# Fitting a nanobody to a lipoyl-binding domain

How can a binder cover exposed nonpolar side chains when charged groups, which are costly to strip of water, lie right beside them? That is the problem posed by this lipoyl-binding domain-containing protein from Alphaproteobacteria, whose strands display valine, methionine and isoleucine among glutamates.

Target sequence: MRASASGNNETHALVARAPMPGFVVAITVSPGQSVSAGMALMMIESMKLETIIRSPQDGIVDRIHVKEGESFEHDVVLVTLSKEGR

Starting nanobody: EVQLVESGGGLVQAGGSLRLFCAASGFIERYLLNAWLRQAPGKRREWVALILRRGAKAYAKSVKDRFTISRDNAKNTVSLQMNSLKPEDTAIYFCAKFYRNDGRVGRSWGQGTQVTVSS

Modelled complex:
């Protein structure tokens, strides 16, 4: 048993999700690109405010699920990363 | 309409520095960010640095801590200070300005300025 209360959601989610509904302004990475935690993945506009979506951790860009000019809803996966190395 | 002209490119030895400038003419009511991108021979155009309208900055991994983007709103210019240059920084450097246009994102690009870093 592990503690289910620990949330285990020890899911190692290598994704960057939309923090709110928005609109893609620019995508600053490409599939296959190495990124560090905090590095910009894309710029969005939400509620007339521009915001940088940053990588949650080091990794390799695996898939970009949106295109420039596309609108998206809260919590949509914008970018999937894979782990660097190996 | 916004027109962008890059300058400051040239030939420099590895370890050297250059400062690029992007002069904008024309006016738009709501710009979102300024950026520098580059394209090396045989490669795709890649993002280098950006600065949001409100001043937040971001850099590509390969240039972090060596390059600095700056903006002078009074002169309507954006610059890129490039230090510790390496041969792999050789590319045509383009500035860009992103803005809202009729509910969409518009963007303008310059013609580019060549930077060549020799070993």
């Amino acid at each position: 048993m592990r503690a289910s209360a620990s949330g285990n959601n020890e899911t190692h989610a290598l994704v960057a999700r939309a923090p709110m509904p928005g609109f893609v302004v620019a995508i600053t990475v490409s599939p296959g690109q190495s990124v560090s935690a905090g590095m910009a993945l894309m710029m969005i506009e939400s509620m007339k405010l521009e915001t940088i979506i940053r990588s949650p951790q080091d990794g390799i860009v695996d898939r970009i699920h949106v295109k420039e000019g596309e609108s998206f809803e809260h919590d949509v996966v914008l970018v999937t990363l894979s782990k660097e190395g190996r | 309409e916004v027109q962008l002209v890059e300058s400051g490119g040239g030939l420099v030895q590895a370890g050297g520095s250059l400062r690029l400038f992007c002069a904008a003419s024309g006016f738009i009511e709501r710009y979102l960010l300024n950026a520098w991108l580059r394209q090396a021979p045989g490669k795709r155009r890649e993002w280098v640095a950006l600065i949001l309208r409100r001043g937040a900055k971001a850099y590509a991994k390969s240039v972090k801590d060596r390059f600095t983007i700056s903006r002078d709103n009074a002169k309507n210019t954006v610059s890129l200070q490039m230090n510790s240059l390496k041969p792999e920084d050789t590319a045509i450097y383009f500035c860009a300005k992103f803005y809202r246009n009729d509910g969409r994102v518009g963007r303008s690009w310059g013609q580019g300025t060549q930077v060549t870093v020799s070993s």

All structures and binding effects described here are computed predictions rather than measurements. Residues are numbered sequentially along each chain, not by an antibody scheme. Each trial mutates the best design so far, the incumbent, and is compared with it.

## CDR2 and a CDR3 salt bridge

The binder's Ala58, in CDR2, only grazes target Ala40 and Ile52. What does A58S do? The modelled interface improves, and the mutation is kept. Ser58 rests against Ala40 and hydrogen-bonds to its backbone, while binder Leu50 gains contact with target Ile52. The hydroxyl probably helps by adding a bond with little bulk.

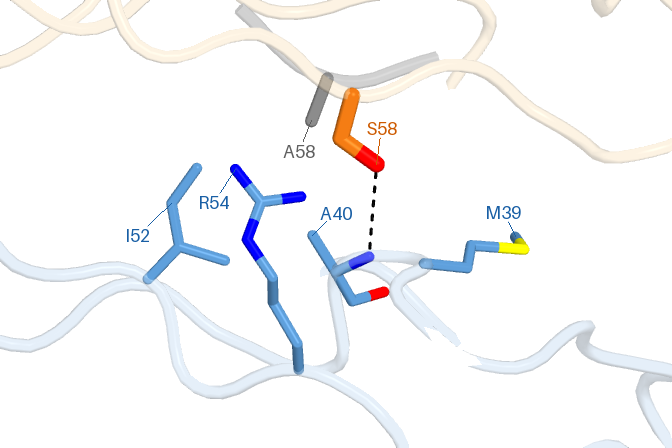
A58S beside target Met39, Ala40, Ile52 and Arg54, with the old side chain gray, the new one orange and target residues blue. Here and below, any dashes link polar atoms that lie close in one sampled model; the text counts only contacts that most of the models share.

What if S58F trades that bond to target Ala40 for an aromatic ring? Predicted binding weakens sharply, so serine stays. The variant cannot be placed reliably on the target, perhaps because the ring is too large for this spot.

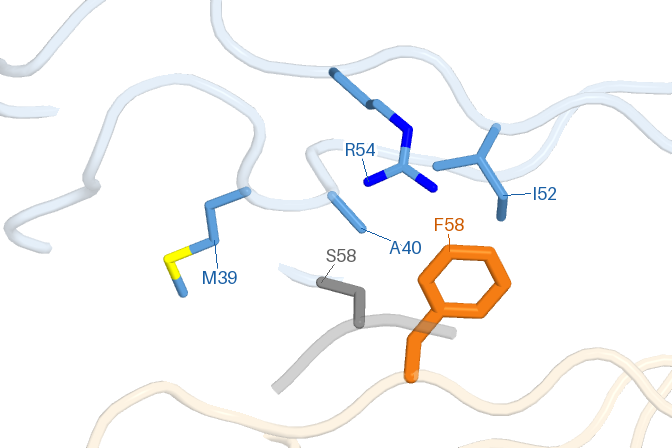
S58F beside target Met39, Ala40, Ile52 and Arg54.

In CDR3, binder Arg100 lies against target Glu45 and forms a salt bridge with it. How does R100L fare? The modelled interface deteriorates, and arginine is retained. Leucine hardly reaches Glu45 and cannot pair with its charge, which likely explains the loss.

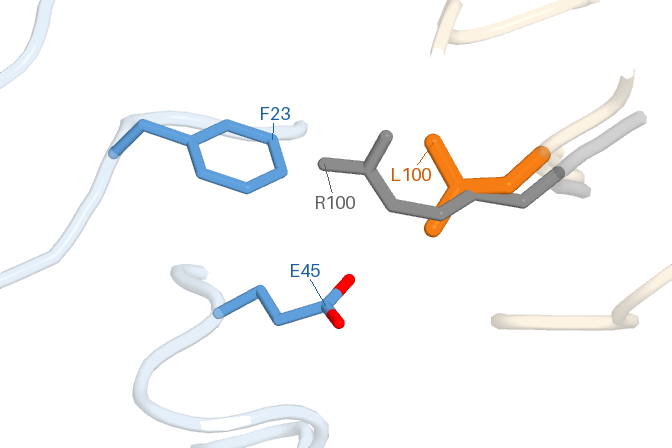
R100L near target Phe23 and Glu45.

Back in CDR2, Leu52 contacts target Met43, Glu50, Thr51 and Ile52. What follows from trimming it with L52A? The mutation is predicted to strengthen binding and joins the incumbent. Ala52 only brushes Met43 and Ile52, but the binder's framework Trp47 gains a hydrogen bond to the backbone of target Ile27. Binder Leu50 and Arg100 lose their packing against target Ile52 and Glu45, respectively. The smaller residue may let the nanobody settle differently.

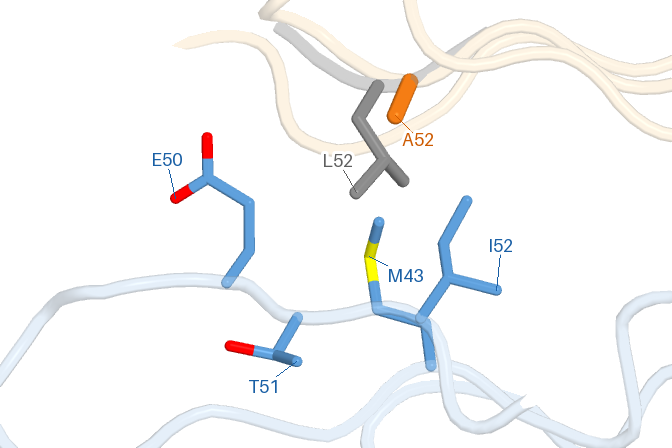
L52A among target Met43, Glu50, Thr51 and Ile52.

## Around the nonpolar patch

Binder Leu33, in CDR1, touches target Met43, and Leu50, in CDR2, now touches target Thr28. What happens with L33E and L50V together? The modelled interface deteriorates greatly, and neither is kept. No dependable pose emerges. A charge against methionine is a plausible cause, but its effect cannot be separated from the shortening of Leu50.

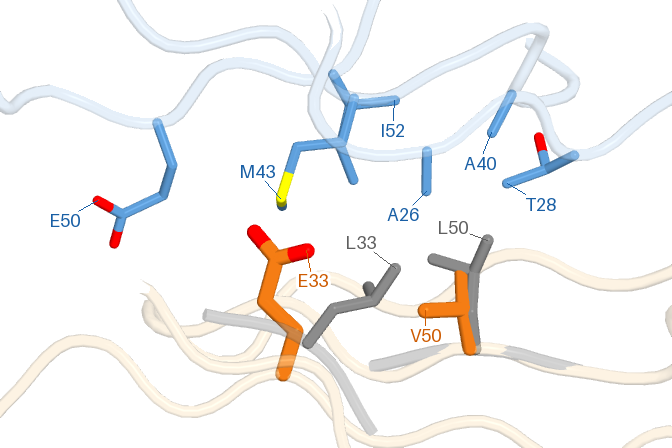
L33E and L50V laid onto the earlier design's pose, near target Thr28, Met43, Glu50 and Ile52.

Phe98 in CDR3 sits against target Ala26. How does F98R compare? It is predicted to weaken binding and is dropped. Arg98 contacts target Val25 and forms a salt bridge with Glu68, which apparently does not make up for losing a ring on nonpolar surface.

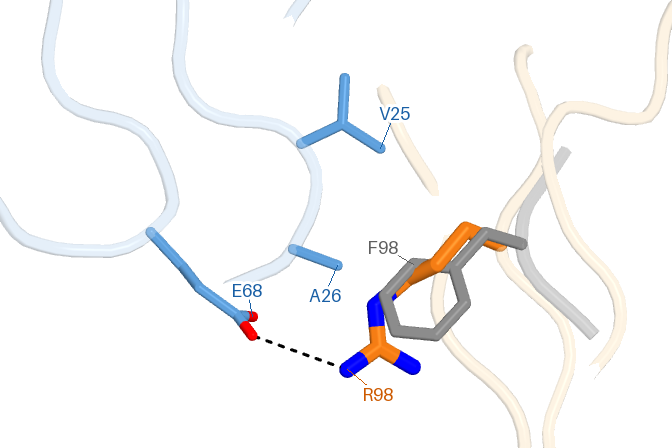
F98R near target Val25, Ala26 and Glu68.

In the incumbent, CDR1's Leu32 leans on target Glu50. What does L32S bring? The modelled interface deteriorates, so leucine stays. Serine makes only glancing contact with target Val25, Met43 and Glu50, although binder Arg100 gains contact with target Phe23. Serine is probably too short to cover this surface.

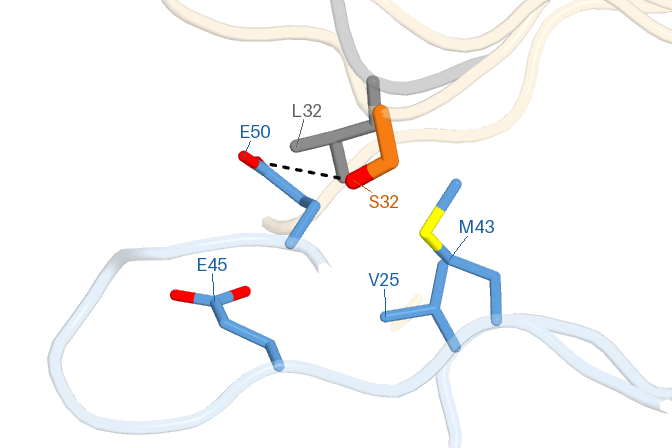
L32S among target Val25, Met43, Glu45 and Glu50.

## Basic side chains on the loops

Binder Lys57, in CDR2, makes a backbone hydrogen bond to the target's Arg54. Does K57T matter? Predicted binding is about the same, and the incumbent stands. Threonine keeps the bond, as expected for an interaction made through the main chain.

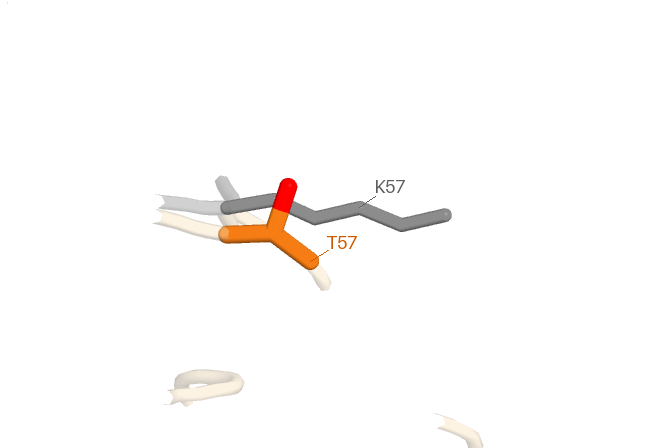
K57T, with no target residue close enough to be drawn.

Arg30 in CDR1 forms salt bridges with target Glu45 and Glu50 and hydrogen-bonds to the backbone of Lys48. What is the effect of R30N? The modelled interface holds roughly level, and the mutation is not adopted. Asn30 has no stable target contact, but binder Ala52 and Arg53 gain contacts with target Glu50, and binder Arg54 with target Leu49. These may offset the lost bridges.

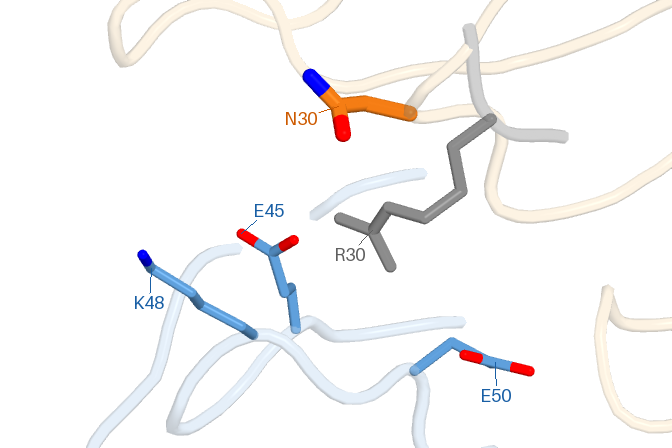
R30N near target Glu45, Lys48 and Glu50.

Arg107 in CDR3 pairs with target Glu68. What about R107K? Predicted binding is essentially unchanged, and arginine remains. Lysine forms the same salt bridge, suggesting that either positive group serves.

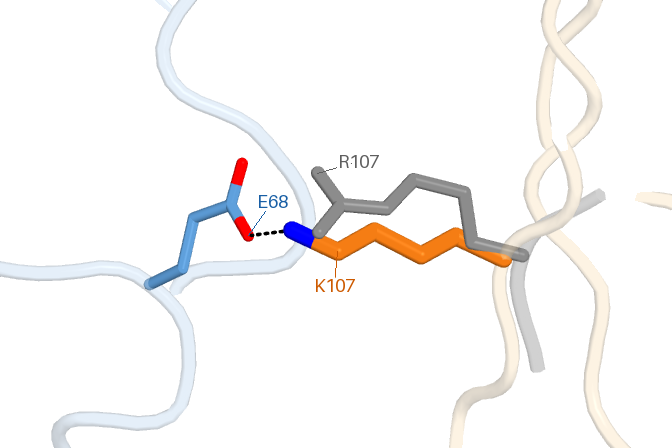
R107K beside target Glu68.

## The surfaces around target Val25 and Ala40

Binder Leu32 touches target Glu50, while Val105 in CDR3 touches target Phe23. How do L32H and V105L fare together? The modelled interface deteriorates, and both are discarded. His32 contacts target Val25, Glu45 and Glu50 and hydrogen-bonds to Glu45, while Leu105 reaches both Phe23 and Val25. These added contacts do not explain the loss, and neither mutation can be blamed alone.

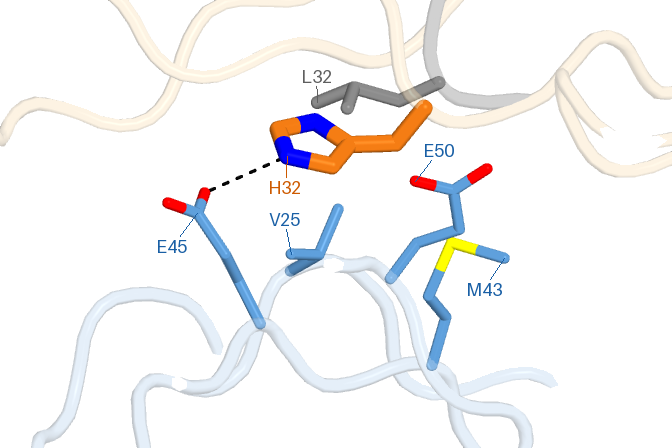
L32H among target Val25, Met43, Glu45 and Glu50.

Binder Ser58 still bonds to the backbone of target Ala40. What does S58W do there? It is predicted to weaken binding greatly and is rejected. The model finds no convincing placement, and as with phenylalanine, bulk and the lost hydroxyl are likely causes.

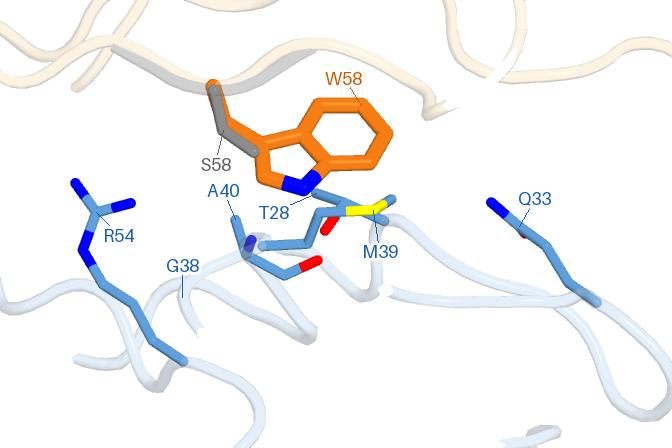
S58W laid onto the earlier design's pose, near target Gly38, Met39, Ala40 and Arg54.

In CDR1, Arg30 engages target Glu45, Lys48 and Glu50, and Leu32 rests on Glu50. What happens with R30Y and L32Y? The modelled interface improves, and both enter the incumbent. Tyr30 hydrogen-bonds to Glu50, while Tyr32 lies across target Val25, Met43 and Glu45 and hydrogen-bonds to Glu45. Tyrosine plausibly suits this mixed surface by offering a ring to nonpolar atoms and a hydroxyl to a carboxylate, though the credit belongs to the pair.

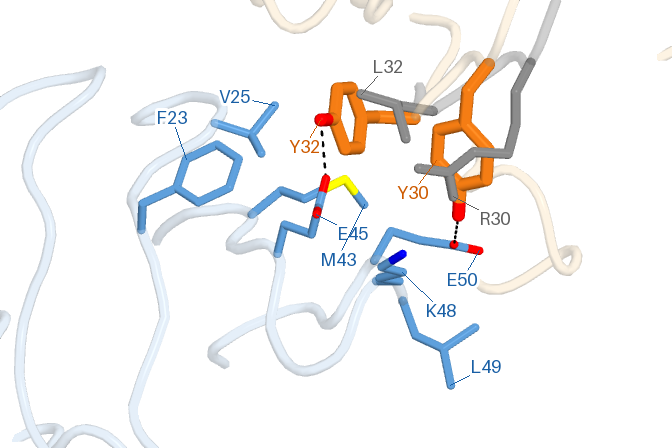
R30Y and L32Y near target Val25, Met43, Glu45, Lys48 and Glu50.

With Tyr32 so placed and CDR2's Arg53 against target Glu50, what do Y32H and R53K do? Together they are predicted to weaken binding, so the incumbent stays. His32 keeps target Val25 and the bond to Glu45 but exchanges Met43 for Glu50, which Lys53 scarcely reaches. Lost packing at either position could be responsible.

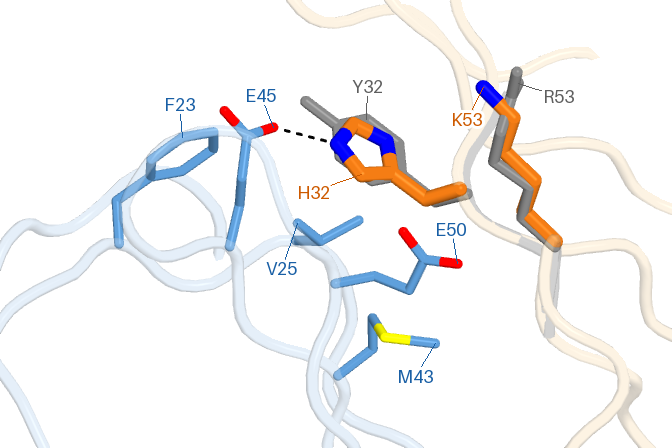
Y32H and R53K near target Phe23, Val25, Met43, Glu45 and Glu50.

What if S58Y replaces the binder's serine, bonded to target Ala40, with a ring bearing its own hydroxyl? The modelled interface deteriorates severely, and serine is retained. Tyr58 contacts the target's Ala40, Ile52 and Arg54 but lacks the backbone bond. Binder Trp47 also loses target Ala26, and binder Lys57 loses its bond to target Arg54, suggesting that the ring displaces its neighbors.

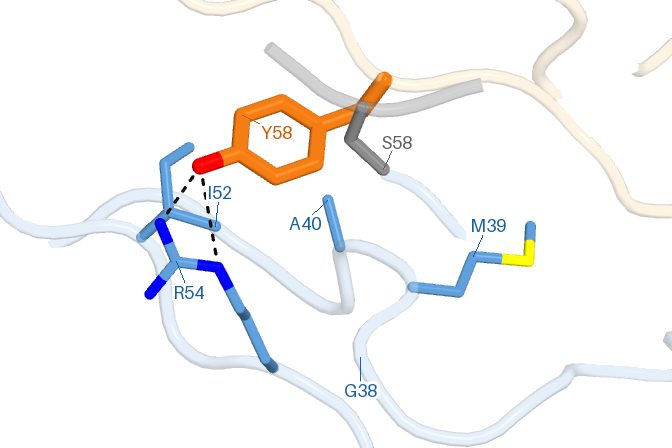
S58Y beside target Gly38, Met39, Ala40, Ile52 and Arg54.

How does S58D, a compact and charged substitute at the same Ala40 contact, compare? Predicted binding falls steeply, and the mutation is dropped. Asp58 keeps the backbone bond, touches target Met39 and Ala40, and forms a salt bridge with target Arg54. Binder Tyr30 and Trp47 gain packing on target Glu50 and Val29, respectively, yet the Trp47 and Lys57 contacts lost with tyrosine vanish again. Partly burying a carboxylate may cost more than the bridge returns.

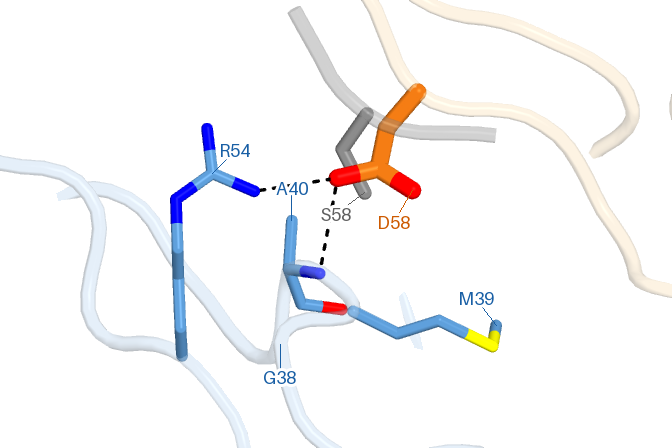
S58D beside target Gly38, Met39, Ala40 and Arg54.

Binder Tyr32 covers target Val25 and Met43 and bonds to Glu45. What follows from Y32E? The modelled interface deteriorates sharply, leaving the incumbent in place. Glu32 still touches Val25 but puts its negative charge near Glu45, where repulsion is likely. Binder Tyr30 loses its bond to target Glu50, and new contacts from binder Arg53 and Arg100 apparently fail to compensate.

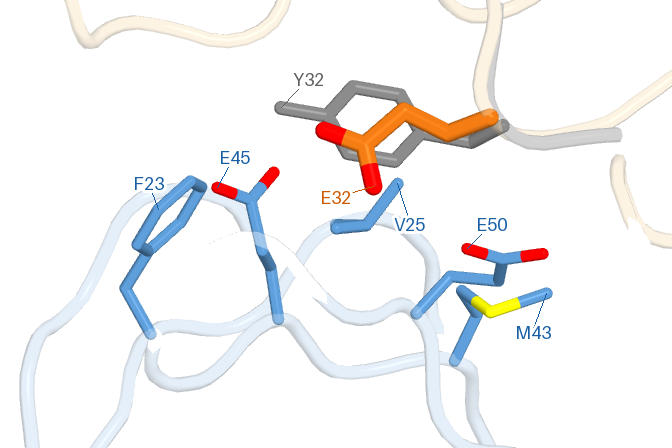
Y32E among target Phe23, Val25, Met43, Glu45 and Glu50.

And if Y32R replaces the same tyrosine with a positive charge? This is predicted to weaken binding greatly, and tyrosine stays. Arg32 touches target Val25 and forms a salt bridge with Glu45, and binder Trp47 and Arg100 gain packing. However, the Met43 contact and Tyr30's bond to target Glu50 both disappear. Covering the patch seems to matter more here than complementing its charge.

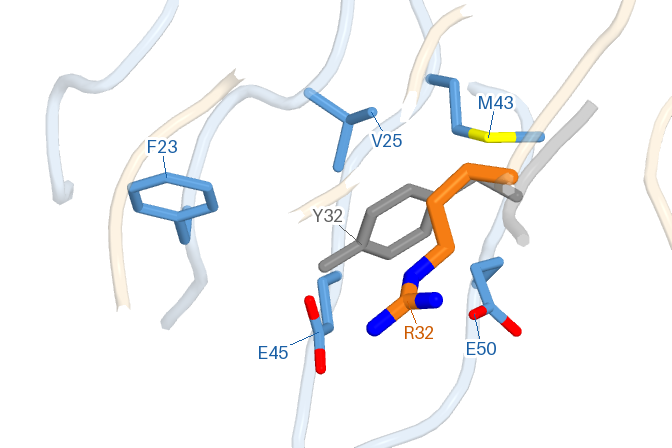
Y32R among target Phe23, Val25, Met43, Glu45 and Glu50.

## The whole interface

The best design carries R30Y, L32Y, L52A and A58S. Its interface is modelled with confidence, and it is predicted to bind far better than the starting nanobody.

Final sequence: EVQLVESGGGLVQAGGSLRLFCAASGFIEYYYLNAWLRQAPGKRREWVALIARRGAKSYAKSVKDRFTISRDNAKNTVSLQMNSLKPEDTAIYFCAKFYRNDGRVGRSWGQGTQVTVSS

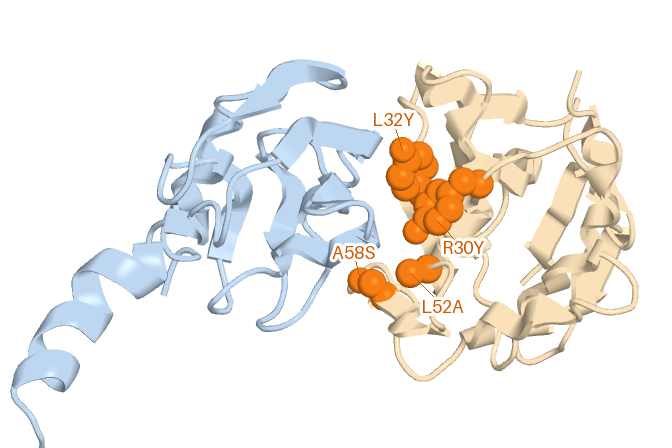
The final complex, with the target pale blue, the binder pale orange and the side chains that differ from the start as orange spheres.

The predictions favor uncharged cover for the target's nonpolar strands: binder Tyr32, Leu33, Phe98 and Val105 spread over target Phe23, Val25, Ala26 and Met43, with binder Trp47 and Leu50 at target Thr28. Tyrosines at binder positions 30 and 32, adopted together, also supply hydrogen bonds to the neighboring glutamates. In CDR2, small residues are preferred at two places, alanine at 52 and serine at 58.

Positive charge is favored at binder position 100, facing target Glu45. Binder Arg54, Lys61 and Arg107 pair with target Glu50, Glu84 and Glu68, respectively, though the first two are not varied here and lysine does about as well at 107. The predictions argue against an aromatic ring or aspartate at 58, serine or either charge at 32, and arginine at 98, even where the substitution offers a new salt bridge.